# Mutating a minibinder against an ArsR family transcriptional regulator

Target sequence: MVFRKLKSEAEIAIRHLKVLKAVMEKQPIGIFKLSDLLDMPKHRVRYSLRVLEQSGIIVPTQYGAMIRDEGYDKIEEMKKDVNELKDMIQNIEEILNEL

Starting minibinder: MRRVAERVAAREPPEAWRRLPLSFEDRVYLLGAMLIVERSGLGRGGRARGASPEARRALRLVREVRRTYTREELRYIRRLFRQFRRALAAA

Here is the predicted structure of the unmutated complex.
Amino acid sequence: MVFRKLKSEAEIAIRHLKVLKAVMEKQPIGIFKLSDLLDMPKHRVRYSLRVLEQSGIIVPTQYGAMIRDEGYDKIEEMKKDVNELKDMIQNIEEILNEL
Amino acid sequence: MRRVAERVAAREPPEAWRRLPLSFEDRVYLLGAMLIVERSGLGRGGRARGASPEARRALRLVREVRRTYTREELRYIRRLFRQFRRALAAA
């Protein structure tokens, strides 16, 4: 299927953003509470937290995960990046409609 | 038992433990669950006695934790639990 990998990556991004939203709303927060809130296996929560940490968005603390000060700027960057993705998806759709 | 777990969990953890990341509440809850599993004798195979709902929940949590962390990270968790057991014995 032509779009399988693209759809898979989008699903992964959605999971990371759900975790990020929960951290933003409930910080400081640990894996057990995140897993319960999101109805998500702990290993998947942990993976998302590591991606967010490596991206410079969160920091793990002894009280749980928290948004870094610099993380708020990175979140705004992601909002701008999504607009580019929307344009790309629209272009894909336009090409398909010409078929 | 809860107060002892809170005292042990409040100790400043090594950097590796912070990156688990288990919050203070997570650590307190995990220590309690590990104690319940130990005292209940769960994990010896076969269910010779009916386990309480509490004991079954504790076992599910402990099993999931084992699937979530690496062997090295589990060593840190077991060290925390040993500290907890020692603190209980001294109380």

All structures and effects on binding described here came from computational prediction rather than experiment.

## Glu64→Ala

Replacing binder Glu64 with alanine was computed to be unfavorable. Glu64, in the fourth helix, had packed against target Lys42, formed a salt bridge with it and hydrogen-bonded to its backbone. Alanine, short and uncharged, only grazed the lysine, which probably explained the loss. The starting design remained the parent, the best design so far and the basis for the next variant.

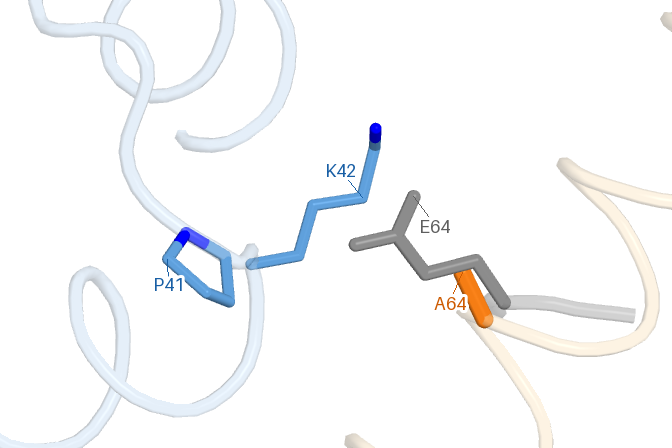
Glu64→Ala beside target Pro41 and Lys42, with the old side chain in gray, the new one in orange and target residues in blue. Here and below, any dashes link polar atoms that lie close in one sampled model; the text counts only contacts that most of the models share.

## Pro21→Gly + Asp26→Leu

This pair was computed to be strongly unfavorable and was discarded. In the parent, the loop residue Pro21 lay against target Ile31, Leu49 and Pro60, while Asp26, in the third helix, hydrogen-bonded to the backbone of target Ile31 and Phe32. Glycine has no side chain to pack, and leucine's cannot form hydrogen bonds. The variant could not be placed reliably on the target, however, and neither mutation could be blamed individually.

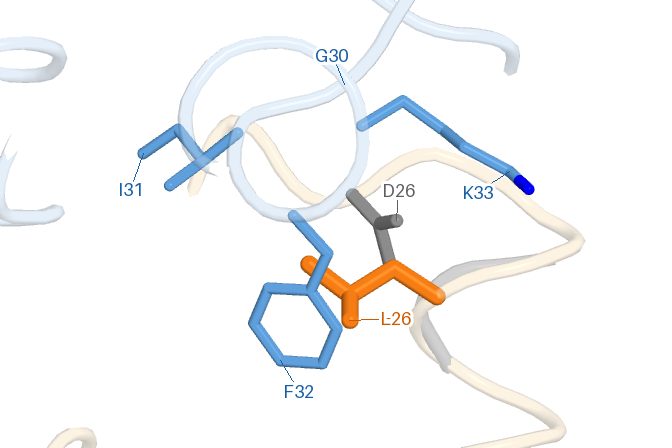
Asp26→Leu near target Gly30, Ile31, Phe32 and Lys33, with the variant superimposed on the parent's pose.

## Leu20→Met + Val65→Asn

The computed effect of these mutations was unfavorable, so the parent stood. Binder Leu20 had only brushed target Ile31 and Arg46, whereas Val65 had packed against target Phe32. A polar asparagine might suit that aromatic ring less well, but the variant's binding position was too uncertain to confirm this.

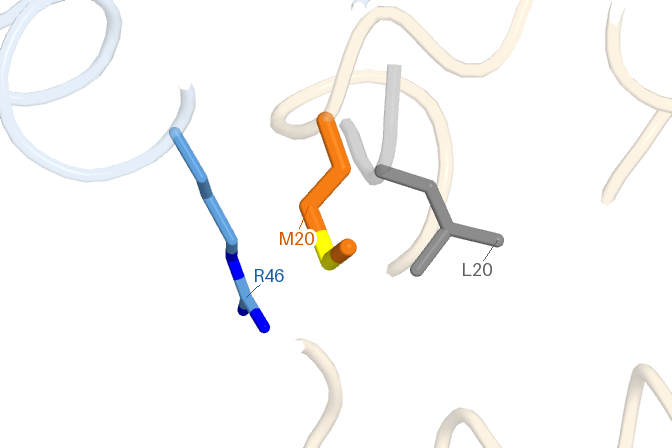
Leu20→Met near target Arg46.

## Tyr29→Glu

Glutamate at binder position 29, in the third helix, was computed to be favorable, and this variant became the parent. Both residues packed against target Phe32. Elsewhere, binder Arg18 and Pro21 gained contacts with target Thr61 and Gly64, respectively, while binder Ser23 lost its packing on target Tyr63 and Phe24 its backbone hydrogen bond to target Gln62. These mixed shifts did not clearly explain the gain.

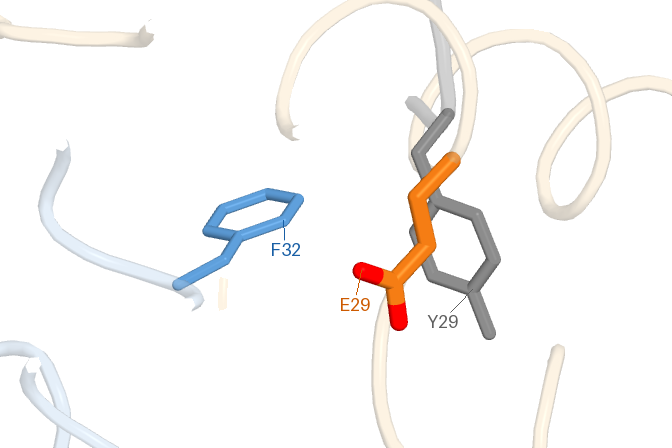
Tyr29→Glu beside target Phe32.

## Arg19→Gln + Tyr69→Phe

Together, these substitutions were computed to be unfavorable and were not retained. Arg19, in the binder's second helix, had formed a salt bridge with target Glu53; neutral glutamine merely skimmed target Pro60. Phe69 kept the tyrosine's packing on target Arg46 and added Ile31. The lost charge pair was a plausible cause, although binder Arg18 also lost contacts and neither mutation was tested alone.

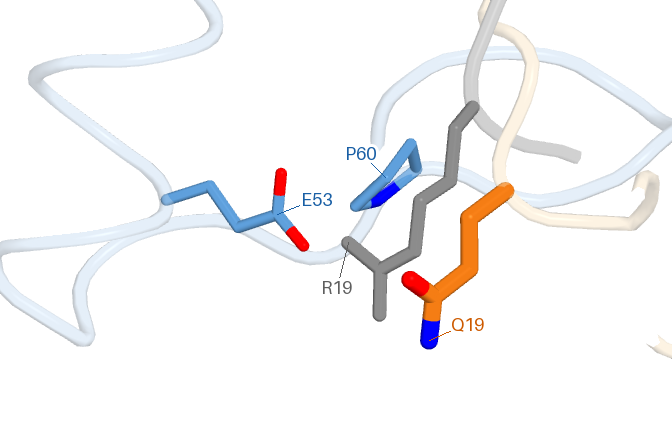
Arg19→Gln near target Glu53 and Pro60.

## Pro21→Ser

Serine at binder position 21 was computed to be neutral, leaving the parent unchanged. It preserved the backbone hydrogen bond and packing with target Ile31 but gave up Leu49, Pro60 and Gly64. Proline's contacts with those target residues apparently contributed little overall.

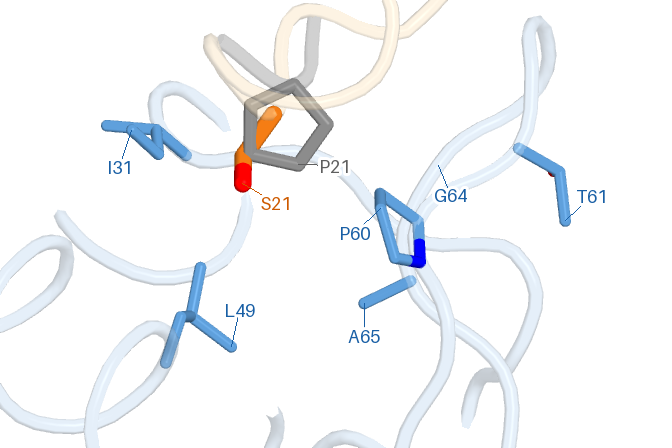
Pro21→Ser amid target Ile31, Leu49, Pro60 and Gly64.

## Pro21→Trp + Gln83→Ala

This combination was computed to be strongly favorable, and both mutations were carried forward. Trp21 kept the backbone hydrogen bond to target Ile31 and the packing on Ile31, Leu49 and Pro60. It left Gly64 but also reached Glu53, Ile58, Val59 and Ala65, covering a mostly nonpolar target pocket. Binder position 83 made no lasting target contact before or after. The broad indole ring was therefore the likelier source of the gain, though this variant did not isolate it.

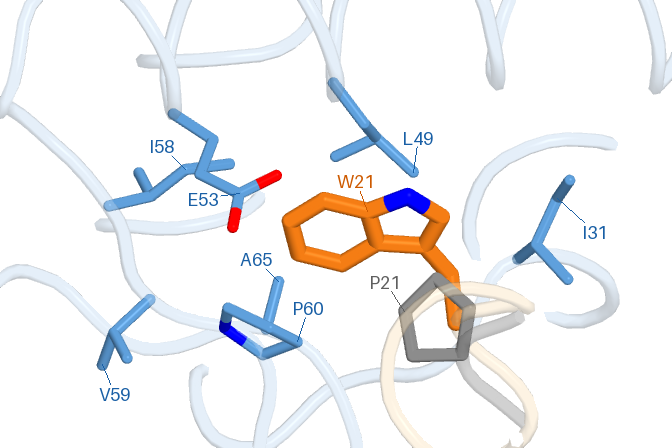
Pro21→Trp among target Ile31, Leu49, Glu53, Ile58, Val59, Pro60 and Ala65.

## Pro14→Glu + Phe24→Arg

The computed effect of this pair was neutral, and the parent was kept. Binder position 14 had no persistent target contact in either form. At position 24, in the third helix, phenylalanine had barely reached target Gln62 and Tyr63; arginine hydrogen-bonded to both and packed on the tyrosine. Binder Pro13, meanwhile, lost its contact with Gln62. New hydrogen bonds thus did not guarantee a predicted gain.

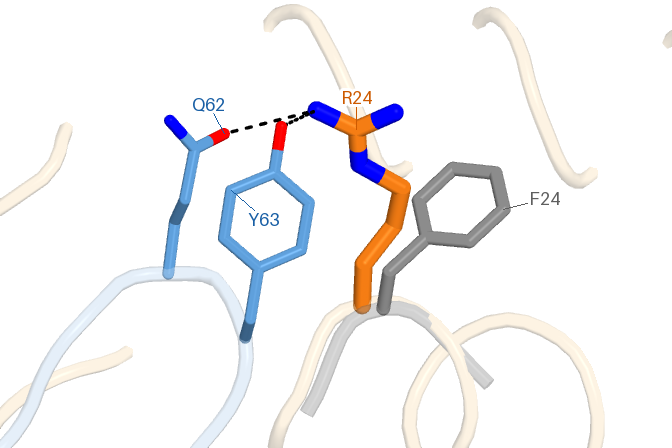
Phe24→Arg beside target Gln62 and Tyr63.

## Leu30→Ile + Glu64→Pro

When made together, these mutations were computed to be unfavorable and were dropped. Binder Ile30 packed on target Phe32 as leucine had, but Pro64 lost all of the glutamate's interactions with target Lys42. Proline can also disrupt a helix. The result agreed with Glu64→Ala, although a cost from isoleucine could not be excluded.

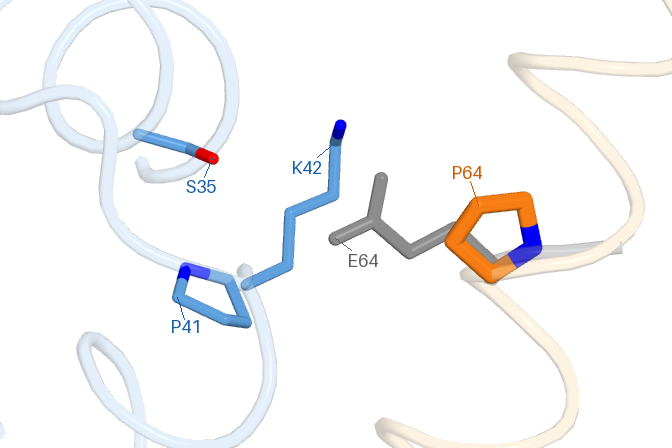
Glu64→Pro near target Ser35, Pro41 and Lys42.

## Phe24→Arg + Gly32→Leu

This pairing was computed to be favorable and supplied the next parent. Arg24 again replaced a glancing contact with hydrogen bonds to target Gln62 and Tyr63 and packing on Tyr63. Binder Glu12 and Arg19 gained packing on target Gln62 and Glu53, respectively. Binder position 32 had no stable target contact as either residue, though leucine may have steadied the third helix, since it favors helices more than glycine does. Because Arg24 had previously appeared in a neutral pair, it could not take sole credit.

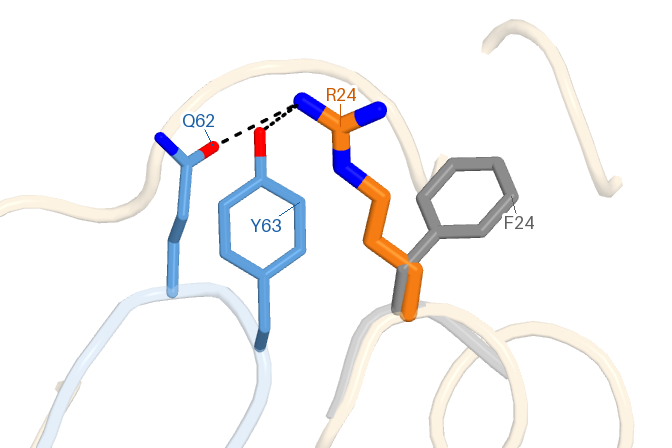
Phe24→Arg with target Gln62 and Tyr63.

## Arg19→Phe + Leu30→Arg

A strongly unfavorable effect was computed for this variant, which was set aside. Binder Phe19 packed on target Glu53 and Pro60 but could not keep the salt bridge to Glu53. Arg30 still touched target Phe32, but placed a charge where leucine had offered a nonpolar surface. Either change could have been costly, and binder Glu12, Ser23 and Asp26 also lost contacts.

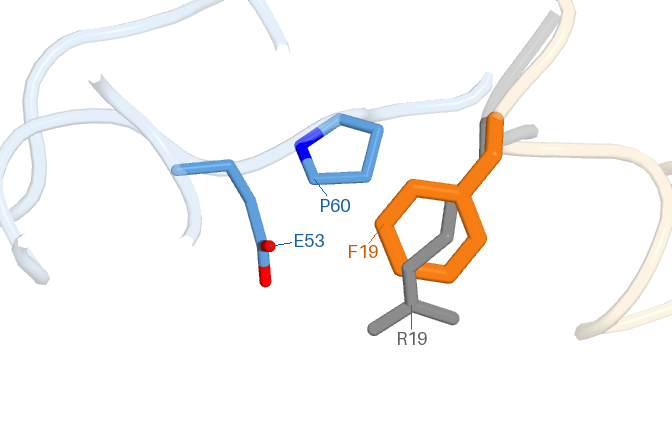
Arg19→Phe near target Glu53 and Pro60.

## Asp26→Leu

On its own, Asp26→Leu was computed to be strongly unfavorable, and aspartate was retained. Leucine still touched target Phe32 but lost the packing on Gly30 and the hydrogen bonds to the backbone of Ile31 and Phe32. Binder Leu22, Glu29 and Leu30 also lost their hold on Phe32. The aspartate's carboxylate, well suited to backbone NH groups at the start of a helix, probably anchored this whole cluster.

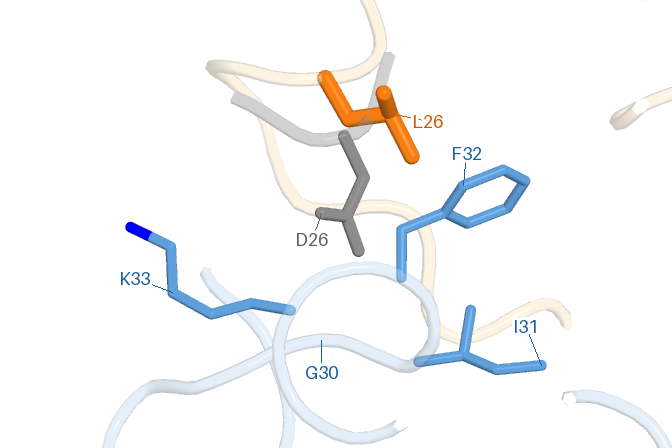
Asp26→Leu beside target Gly30, Ile31, Phe32 and Lys33.

## Ser23→Arg

Arginine at binder loop position 23 was computed to be highly unfavorable and was not adopted. It kept serine's packing on target Tyr63 and added Gly30. However, binder Arg24 lost its hydrogen bond to target Gln62, and Glu12 and Arg19 lost packing, although Arg18 gained a contact with Gln62. The larger, charged side chain may have unsettled its neighbors in a space that suited serine.

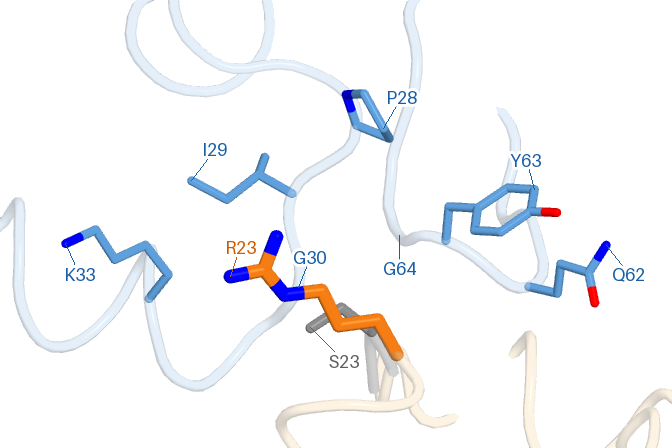
Ser23→Arg near target Gly30, Lys33, Gln62 and Tyr63.

## Leu22→Lys + Glu64→Leu

For this pair, the computed effect was strongly unfavorable, and the parent stayed in place. The mutations put a charge at a binder loop position that had packed on target Phe32 and removed the acidic partner of target Lys42. Both were plausible liabilities, but no dependable model of the complex emerged to separate them.

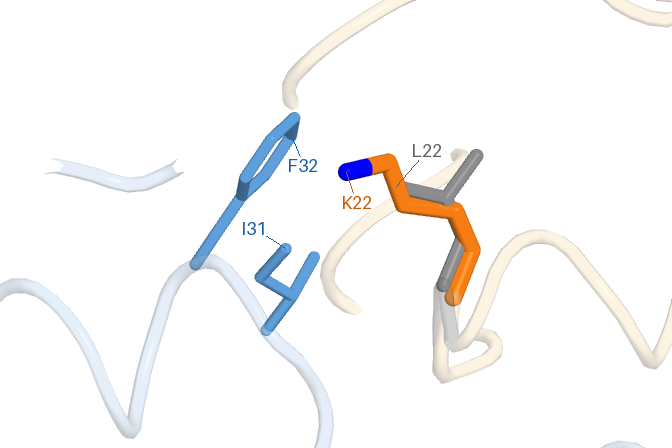
Leu22→Lys near target Ile31 and Phe32.

## Trp21→Ile

Exchanging binder Trp21 for isoleucine was computed to be unfavorable, so tryptophan stayed. Isoleucine kept the backbone hydrogen bond to target Ile31, packed on Ile31, Leu49, Pro60 and Ala65, and picked up Gly64, but did not reach Glu53, Ile58 or Val59. Hydrophobicity alone seemed insufficient without the indole's reach.

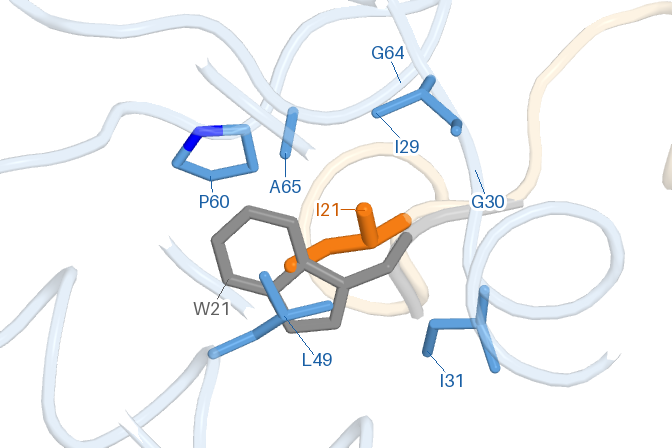
Trp21→Ile amid target Ile31, Leu49, Pro60, Gly64 and Ala65.

## Leu22→Trp + Arg24→Phe

These two aromatic substitutions were computed to be unfavorable and were not kept. Binder Trp22 packed on target Phe32, as leucine had, without gaining another partner. Phe24 gave up arginine's hydrogen bonds to target Gln62 and Tyr63 and hardly met either residue. That loss may have mattered, but so may the added bulk at position 22.

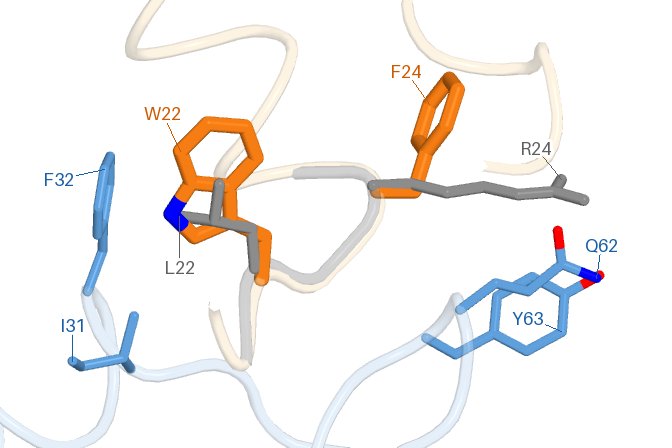
Leu22→Trp + Arg24→Phe near target Ile31, Phe32, Gln62 and Tyr63.

## Trp21→Gly

Removing the side chain of binder residue 21 was computed to be strongly unfavorable, and the parent was retained. The backbone hydrogen bond to target Ile31 survived, but all the pocket packing disappeared. Together with the milder loss for isoleucine, this suggested that filling the pocket underlay tryptophan's advantage, though glycine may also have loosened the loop.

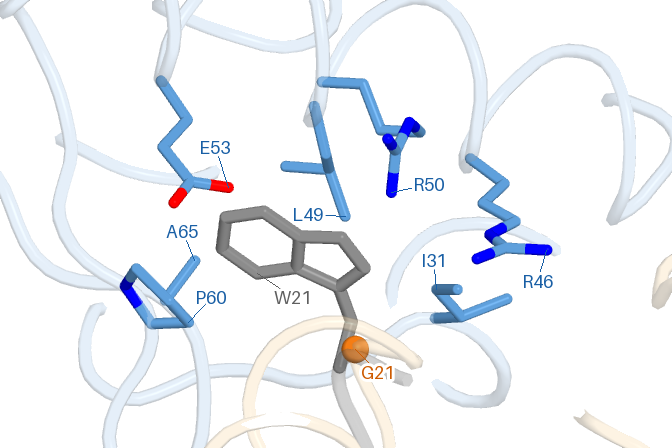
Trp21→Gly near target Ile31, Leu49, Glu53, Pro60 and Ala65.

## The resulting design

The best design carried Pro21→Trp + Phe24→Arg + Tyr29→Glu + Gly32→Leu + Gln83→Ala. Relative to the start, this set was computed to be strongly favorable, and its interface was modelled with confidence.

Final minibinder: MRRVAERVAAREPPEAWRRLWLSREDRVELLLAMLIVERSGLGRGGRARGASPEARRALRLVREVRRTYTREELRYIRRLFRAFRRALAAA

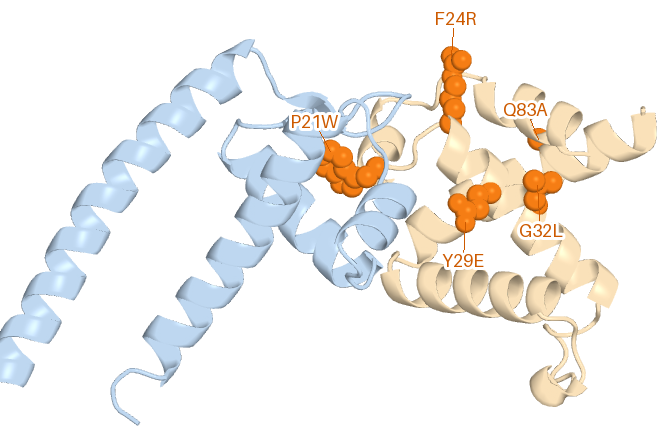
The final complex, with the target in pale blue, the binder in pale orange and side chains that differ from the start as orange spheres.

## What the predictions favored

The predictions favored a large aromatic side chain at binder position 21, filling the target pocket around Ile31, Leu49, Ile58, Val59, Pro60 and Ala65. They also favored Asp26, hydrogen-bonded to the backbone of target Ile31 and Phe32. Nonpolar binder residues Leu22, Leu30, Leu61 and Val65 surrounded Phe32, while glutamate was preferred to tyrosine at position 29.

Complementary charges framed this core. Binder Glu64 paired with target Lys42 and, on less direct evidence, Arg19 was favored opposite target Glu53. Binder Glu25 and Glu73 paired with target Lys33 and Arg46 but were never varied. Beside target Gln62 and Tyr63, the best design combined a small Ser23 with a hydrogen-bonding Arg24, whose benefit appeared only alongside binder Leu32.

The clearest changes to avoid were shrinking Trp21, replacing Asp26 with a hydrophobic residue, removing the acidic side chain at position 64 and putting arginine at position 23. More tentatively, since the evidence came from paired mutations, the predictions argued against polar or charged replacements for the nonpolar residues around target Phe32.